The target is a DUF86 domain-containing protein from Paenibacillaceae.

Target sequence: MSDEVVKDLNDNQQSRELFMYFGLAVYYSQALEQQLANLIMLMKLSQGEMVSEQQFTEQFQRKLSSSLGQLVNEIGHHFSFSDEETAQLKALWKQRNYIVHDYFKKRIHDTFNVDGRMIMITELQEFSSQAQKLEERLQSYTKELYDNI

Starting minibinder sequence: MRRFRALSPEEISRLFALVRKAMKELGEGSLEVFAGVFAKAYHIVSWSNDLSEEEVEELVRELVREFKEKKERRR

The two are predicted to dock like this:
Amino acid sequence: MSDEVVKDLNDNQQSRELFMYFGLAVYYSQALEQQLANLIMLMKLSQGEMVSEQQFTEQFQRKLSSSLGQLVNEIGHHFSFSDEETAQLKALWKQRNYIVHDYFKKRIHDTFNVDGRMIMITELQEFSSQAQKLEERLQSYTKELYDNI
Amino acid sequence: MRRFRALSPEEISRLFALVRKAMKELGEGSLEVFAGVFAKAYHIVSWSNDLSEEEVEELVRELVREFKEKKERRR
């Protein structure tokens, strides 16, 4: 196999990894949105803001159409996060918007070389890790709420 | 390493339907049980990669029993 063919295969493999980690980052941001929606619904129930099953179902489905930013703003009305949690959630919101809307438009030159692709992969892995950590913490809050129902 | 996942709109609708079905079968009608069972089932399913439809239905039924029993202990 020629050196040029081996180089092309390696570049293709790393490019596939980049897009895989991009997809995982977007996926975890969407899963985080659903967990925020679940927490908001249980908080509203505990505060007496729900009166029927139909109301619960309808509102939950509406929140699944909300952006991460809308959900972050709404949950602040029902739940007091620590300063660290608030900063983490706001940073994830900002980074999620960048990843979804601007990432490849602004990073296209980094996709042409090994070092650039590795920096992007590292950023995407870090975002996914932070999203998972926050989601786990939200699940603990959600668990406390439904355990007390 | 376990990873959470999003549920599709179809999966969420099905989960709501399974909760309603199990509550009807077990004679439970309260909003609190409905919401609690859904929220806990969602949590479990979102962390479980390969539960079958039958396994999810049984999970939901067991959760309705759990929440119904917990509610009765508070009387």

All structures here, and every gain, loss or tie, are computed rather than measured.

## Mutant 1: Gly36→Leu, Ala39→Ser

The binder carrying Gly36→Leu and Ala39→Ser, both in helix 2, is predicted to far outperform the starting design. Glycine only grazes the target, whereas leucine packs against target Leu45 and Ile149. Serine keeps alanine's packing on target Leu42 and Tyr146 and adds hydrogen bonds to Asn38 and Tyr146. Either hydrophobic burial or polar pairing could explain the gain. This becomes the working design.

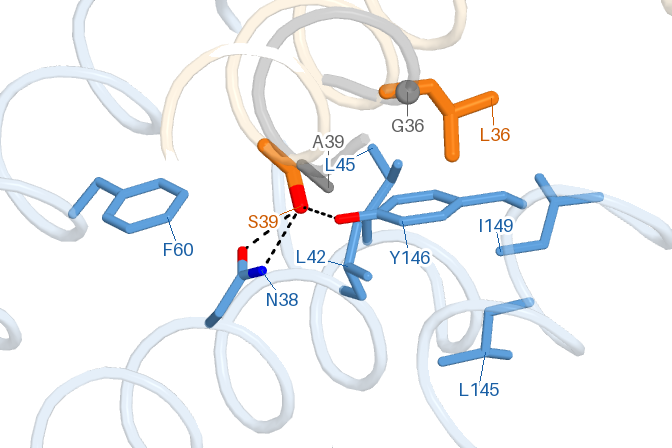
Gly36→Leu and Ala39→Ser (old side chains gray, new orange) beside target Asn38, Leu45, Tyr146 and Ile149 (blue). Throughout, dashed lines are the polar contacts of just the one model drawn; the discussion ignores those that don't recur across predictions.

## Mutant 2: Ala35→Val, Leu63→Ile

With Ala35→Val and Leu63→Ile, predicted affinity sinks far below the working design's. In helix 2, valine meets target Leu45 and Phe56 just as alanine does, while position 63 in helix 3 makes no lasting target contact. Binder Arg20 loses its hydrogen bond to target Thr57. The contacts explain little, though β-branched side chains often suit helices poorly.

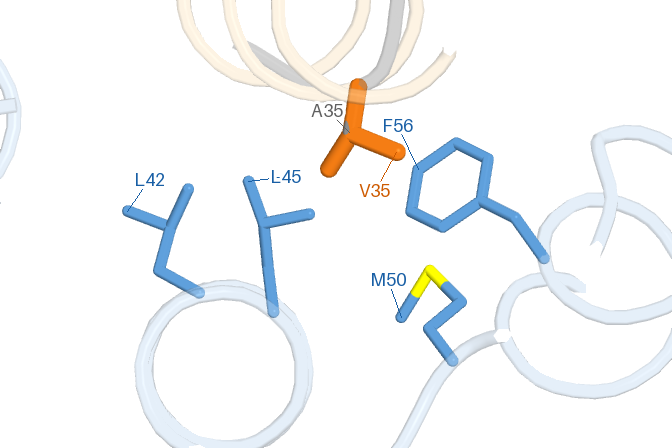
Ala35→Val beside target Leu45 and Phe56.

## Mutant 3: Arg20→Glu, Leu36→Val

After Arg20→Glu and Leu36→Val, modelled binding deteriorates sharply, and the binder cannot be placed reliably. Arg20, in helix 1, had formed a salt bridge with target Glu53, which glutamate would likely repel. Valine may also fall short of target Leu45 and Ile149.

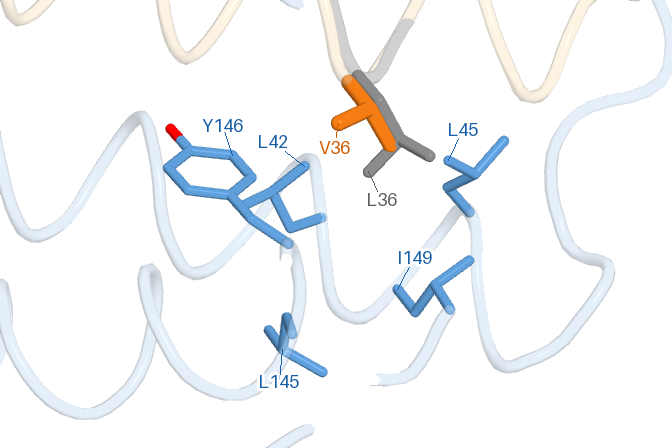
Leu36→Val overlaid on the working design's pose, near target Leu45 and Ile149.

## Mutant 4: Phe34→Ala, Trp47→Leu

Against the working design, Phe34→Ala with Trp47→Leu is computed to be far worse, with no dependable binding geometry. Both remove aromatic rings from helix 2: Phe34 had rested on target Glu53 and Phe56, and Trp47 on target Ala31 and Glu135. Smaller side chains presumably leave these surfaces uncovered.

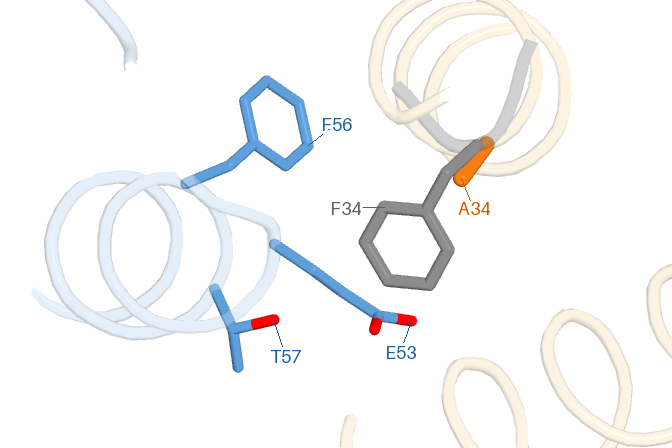
Phe34→Ala overlaid on the working design's pose, near target Glu53 and Phe56.

## Mutant 5: Arg20→His, His43→Ser

The Arg20→His, His43→Ser mutant is modelled as a weaker binder. His20 hydrogen-bonds to target Glu53 but lacks arginine's salt bridge and its bond to Thr57. In helix 2, Ser43 gives up packing on target Gln139 and only brushes Asn38. Binder Phe16 and Phe34 also slip off target Phe56, so the cost may be spread out.

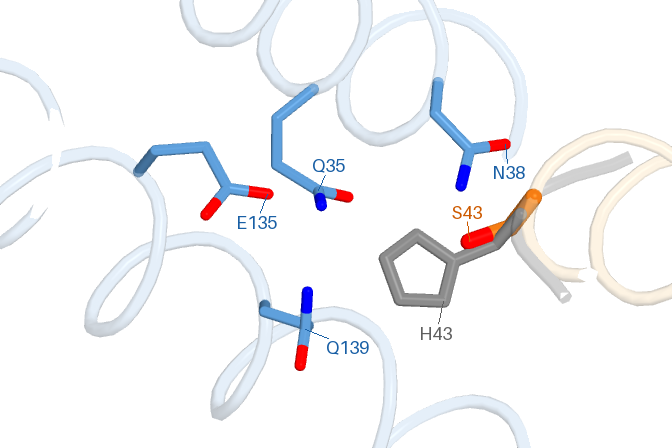
His43→Ser beside target Asn38 and Gln139.

## Mutant 6: Arg3→Met, Arg20→Lys

The binder carrying Arg3→Met and Arg20→Lys roughly matches the working design in predicted binding, and neither substitution is kept. In the N-terminal loop, Met3 lies against target Tyr27, which arginine hardly reached. Lys20 loses the bond to target Thr57 but preserves the salt bridge with Glu53, suggesting that either cation can serve.

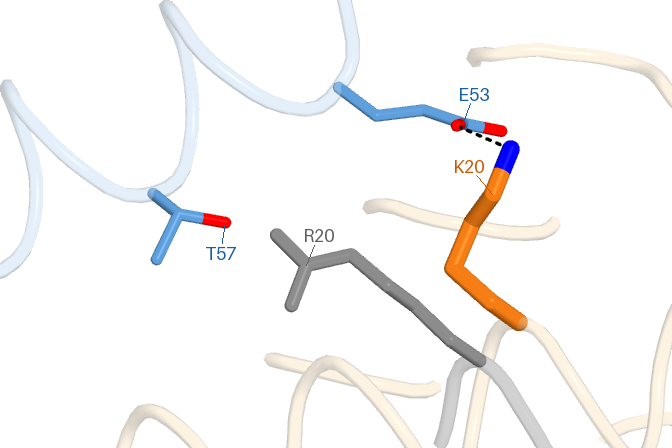
Arg20→Lys beside target Glu53 and Thr57.

## Mutant 7: Leu31→Tyr, Lys70→Arg

With Leu31→Tyr and Lys70→Arg, expected affinity falls steeply. In helix 2, Tyr31 keeps leucine's contacts along target Met50 to Glu53 and adds Leu45 and Phe56. In helix 3, Arg70 gains hydrogen bonds to the backbone of target Tyr146 and Asp147. However, binder Ser39 loses its side-chain bonds to target Asn38 and Tyr146, so the added bulk may unseat helix 2.

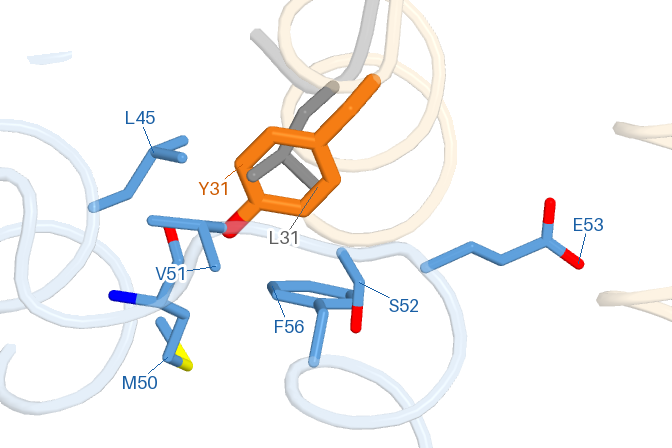
Leu31→Tyr beside target Leu45, Met50 and Phe56.

## Mutant 8: Val33→Leu, Phe34→Tyr

After Val33→Leu and Phe34→Tyr, computed binding holds about steady, and the working design is unchanged. Neither residue at binder position 33 engages the target steadily. Tyr34 retains the ring packing on target Glu53 and Phe56, and hydrogen-bonds to Thr57 while binder Arg20 ceases to, perhaps an even trade.

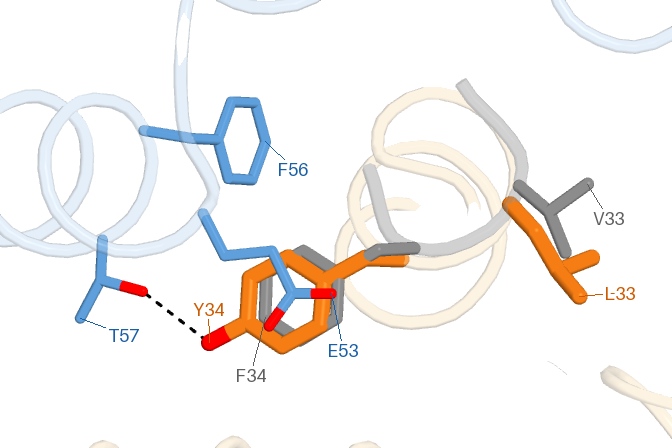
Val33→Leu and Phe34→Tyr with target Glu53, Phe56 and Thr57.

## Mutant 9: Phe34→Leu, Ser39→Ala

Phe34→Leu with Ser39→Ala is predicted to be far worse than the working design, and its placement is uncertain. Alanine lacks the hydroxyl that bonded to target Asn38 and Tyr146, while leucine offers target Phe56 no aromatic partner. Either loss could contribute.

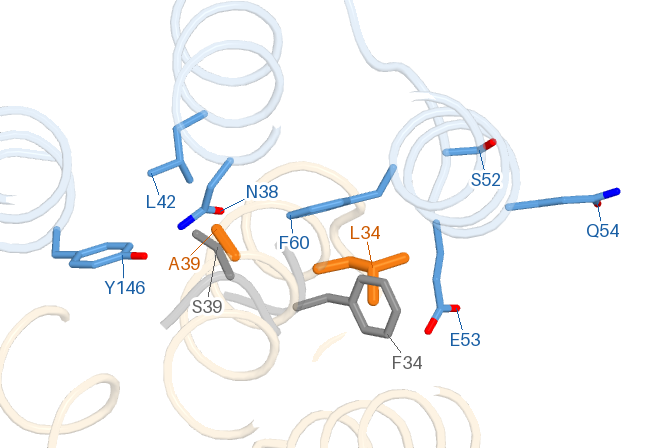
Phe34→Leu and Ser39→Ala overlaid on the working design's pose, near target Asn38, Glu53 and Tyr146.

## Mutant 10: Ser39→Gln, Arg74→Tyr

The Ser39→Gln, Arg74→Tyr mutant is modelled as a much weaker binder. Glutamine still bonds to target Asn38 and extends to Met41, Phe56 and Phe60, but forfeits hydrogen bonding to Tyr146. Its amide may sit poorly among these nonpolar groups. Near the end of helix 3, Tyr74 loses arginine's bond to the backbone of target Ile149.

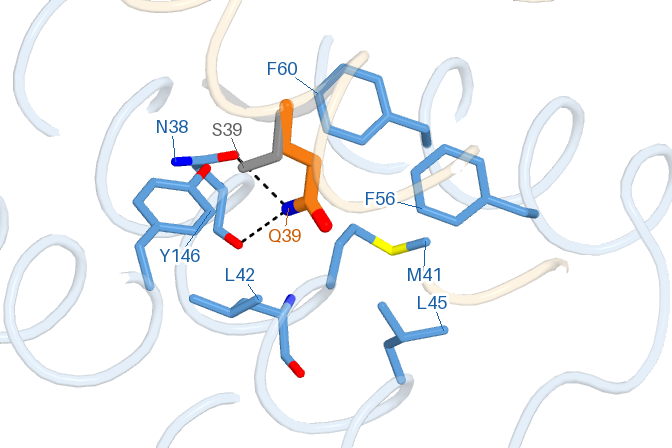
Ser39→Gln beside target Asn38, Met41, Phe60 and Tyr146.

## Mutant 11: Phe4→Ile, His43→Arg

The binder carrying Phe4→Ile and His43→Arg is expected to greatly underperform the working design, and no trustworthy complex emerges. From the N-terminal loop, Phe4 had covered target Tyr27, Gln30, Ala31 and Gln34. Isoleucine may not span that patch, and arginine may be too long where histidine met target Gln139.

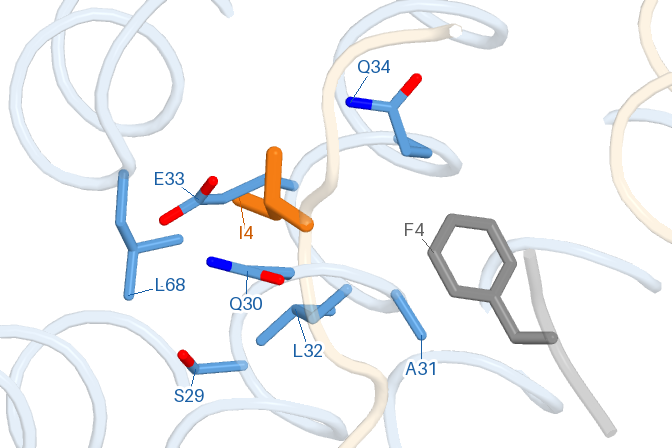
Phe4→Ile overlaid on the working design's pose, near target Gln30, Ala31 and Gln34.

## Mutant 12: Arg2→Lys, Phe67→Val

With Arg2→Lys and Phe67→Val, predicted affinity drops far below the working design's. Loop residue Arg2 forms salt bridges with target Glu135 and Glu136, which lysine fails to maintain despite its charge. In helix 3, Val67 still touches target Tyr146 and adds Ile149, but probably buries less surface than a ring.

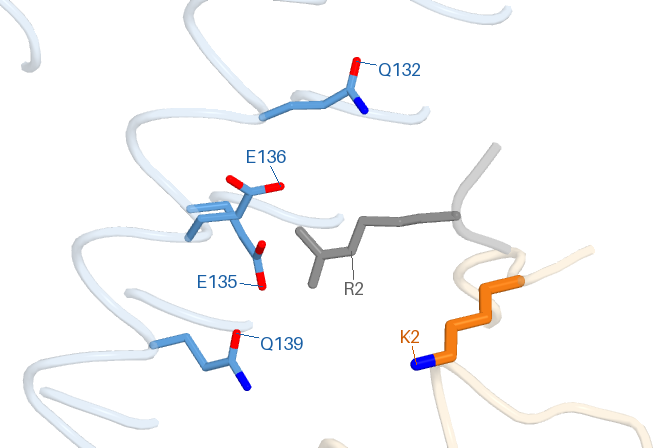
Arg2→Lys beside target Glu135 and Glu136.

## Mutant 13: Phe34→Asn, Ser39→Phe

After Phe34→Asn and Ser39→Phe, modelled binding worsens greatly, leaving the binder's position unresolved. Asparagine puts a small polar group where a ring met target Phe56. Phenylalanine cannot reproduce serine's side-chain bonds and may crowd target Leu42 and Tyr146.

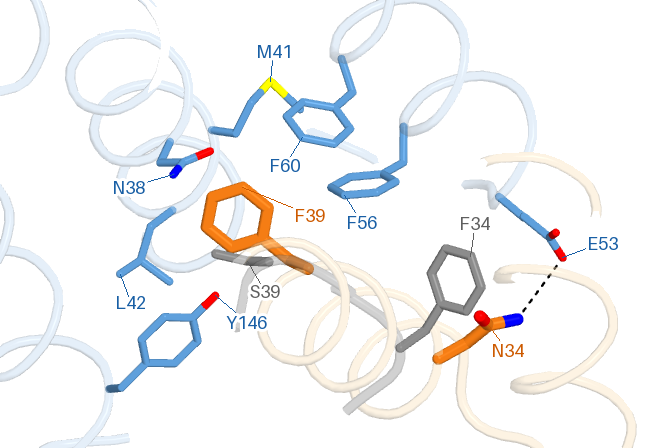
Phe34→Asn and Ser39→Phe with target Leu42, Phe56 and Tyr146.

## Mutant 14: Met1→Tyr, Phe4→Leu

Against the working design, Met1→Tyr with Phe4→Leu is computed to be far worse, without a reliable pose. Met1 had lain on target Leu24 and Tyr27, next to the patch under binder Phe4. Together with mutant 11, this hints that position 4 needs its ring, though neither mutant isolates it.

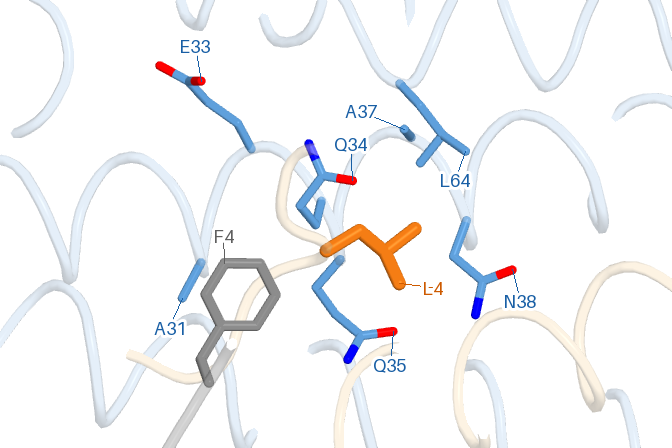
Phe4→Leu overlaid on the working design's pose, near target Ala31 and Gln34.

## Mutant 15: Ala6→Pro, Phe34→Tyr

The Ala6→Pro, Phe34→Tyr mutant is modelled as a stronger binder and becomes the working design. Tyr34 again bonds to target Thr57, while binder Arg20 releases target Glu53 and Thr57. Pro6 only skims target Gln34, but binder Tyr42 now packs against that residue and binder Ser46 hydrogen-bonds to it. Since mutant 8 carries Tyr34 without benefit, proline may help by stiffening the loop, although it is never tested alone.

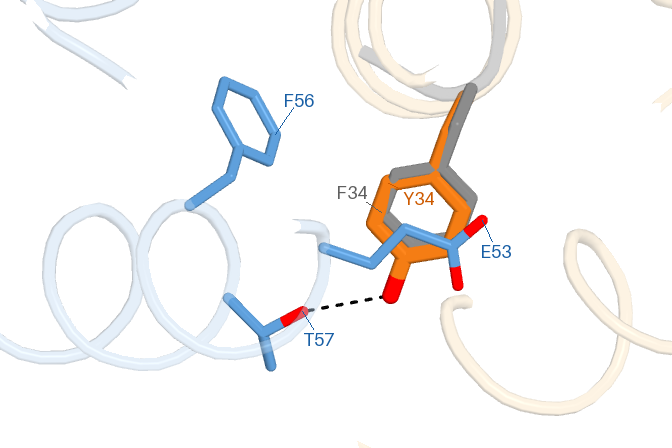
Phe34→Tyr beside target Glu53, Phe56 and Thr57.

## Mutant 16: Tyr34→Phe, Tyr42→Phe

The binder carrying Tyr34→Phe and Tyr42→Phe is predicted to bind about as well as the working design, which keeps its tyrosines. These helix 2 rings lose their hydrogen bonds to target Thr57 and Gln34, respectively, but stay packed. Phe42 adds target Phe60, and binder Arg20 regains target Glu53 and Thr57. The rings seem to matter more than their hydroxyls.

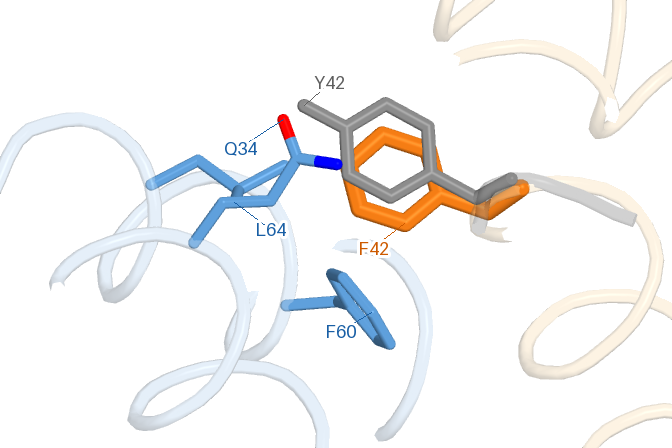
Tyr42→Phe beside target Gln34, Phe60 and Leu64.

## Mutant 17: Ile12→Val, His43→Asn

With Ile12→Val and His43→Asn, predicted affinity rises above the working design's, and both are kept. In helix 1, valine preserves isoleucine's contact with target Leu64, while binder Phe16 gains target Phe60. Asn43 exchanges packing on target Gln139 for a hydrogen bond to Gln35. The gain could come from this amide pairing, a closer fit of helix 1, or both.

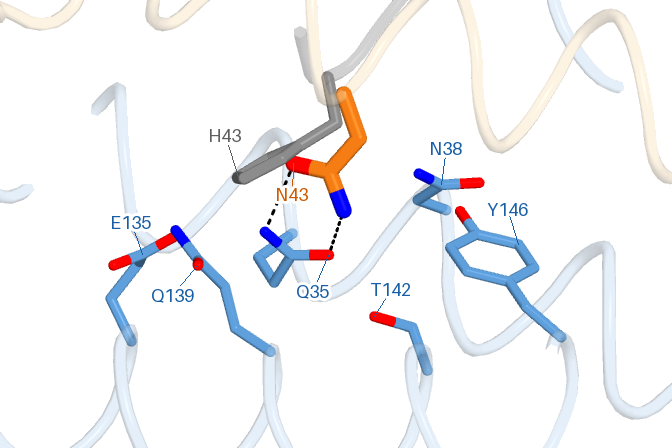
His43→Asn beside target Gln35 and Gln139.

## What the target wants

Mutant 17 is the best design overall, predicted to bind far better than the start. It carries Ala6→Pro, Ile12→Val, Phe34→Tyr, Gly36→Leu, Ala39→Ser and His43→Asn.

Final sequence: MRRFRPLSPEEVSRLFALVRKAMKELGEGSLEVYALVFSKAYNIVSWSNDLSEEEVEELVRELVREFKEKKERRR

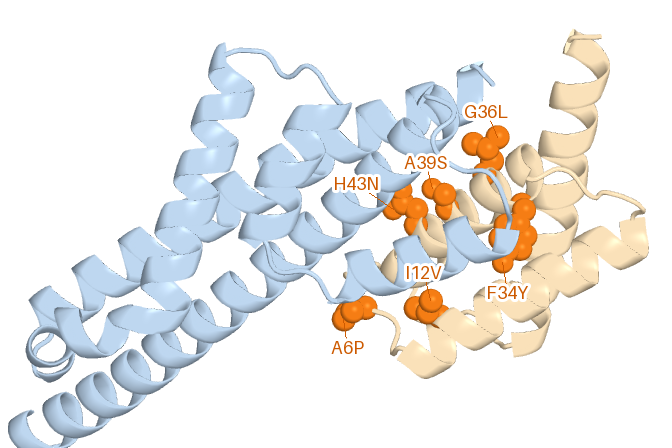
The final complex, with the target pale blue, the binder pale orange and side chains that differ from the start as orange spheres.

Because substitutions come in pairs, preferences at single positions are inferences. The predictions favor an interface carried by binder helix 2. Leucines at 31 and 36 and a small alanine at 35 cover target Leu45, Met50 and Ile149. Aromatic rings at 34, 38 and 42, joined by binder Phe16, cover target Phe56, Phe60 and Leu64, with phenylalanine or tyrosine serving at 34 and 42. Compact polar residues supply hydrogen bonds: serine at 39 to target Asn38 and Tyr146, and asparagine at 43 to target Gln35. Around this core, the favored binder keeps Arg2, Phe4, Pro6, Trp47, Phe67 and Arg74.

The predictions disfavor designs that remove the rings at binder positions 4 or 34, add bulk at 31, 35 or 39, or place an acid opposite target Glu53. Extra contacts alone do not ensure stronger predicted binding, particularly when existing hydrogen bonds are lost.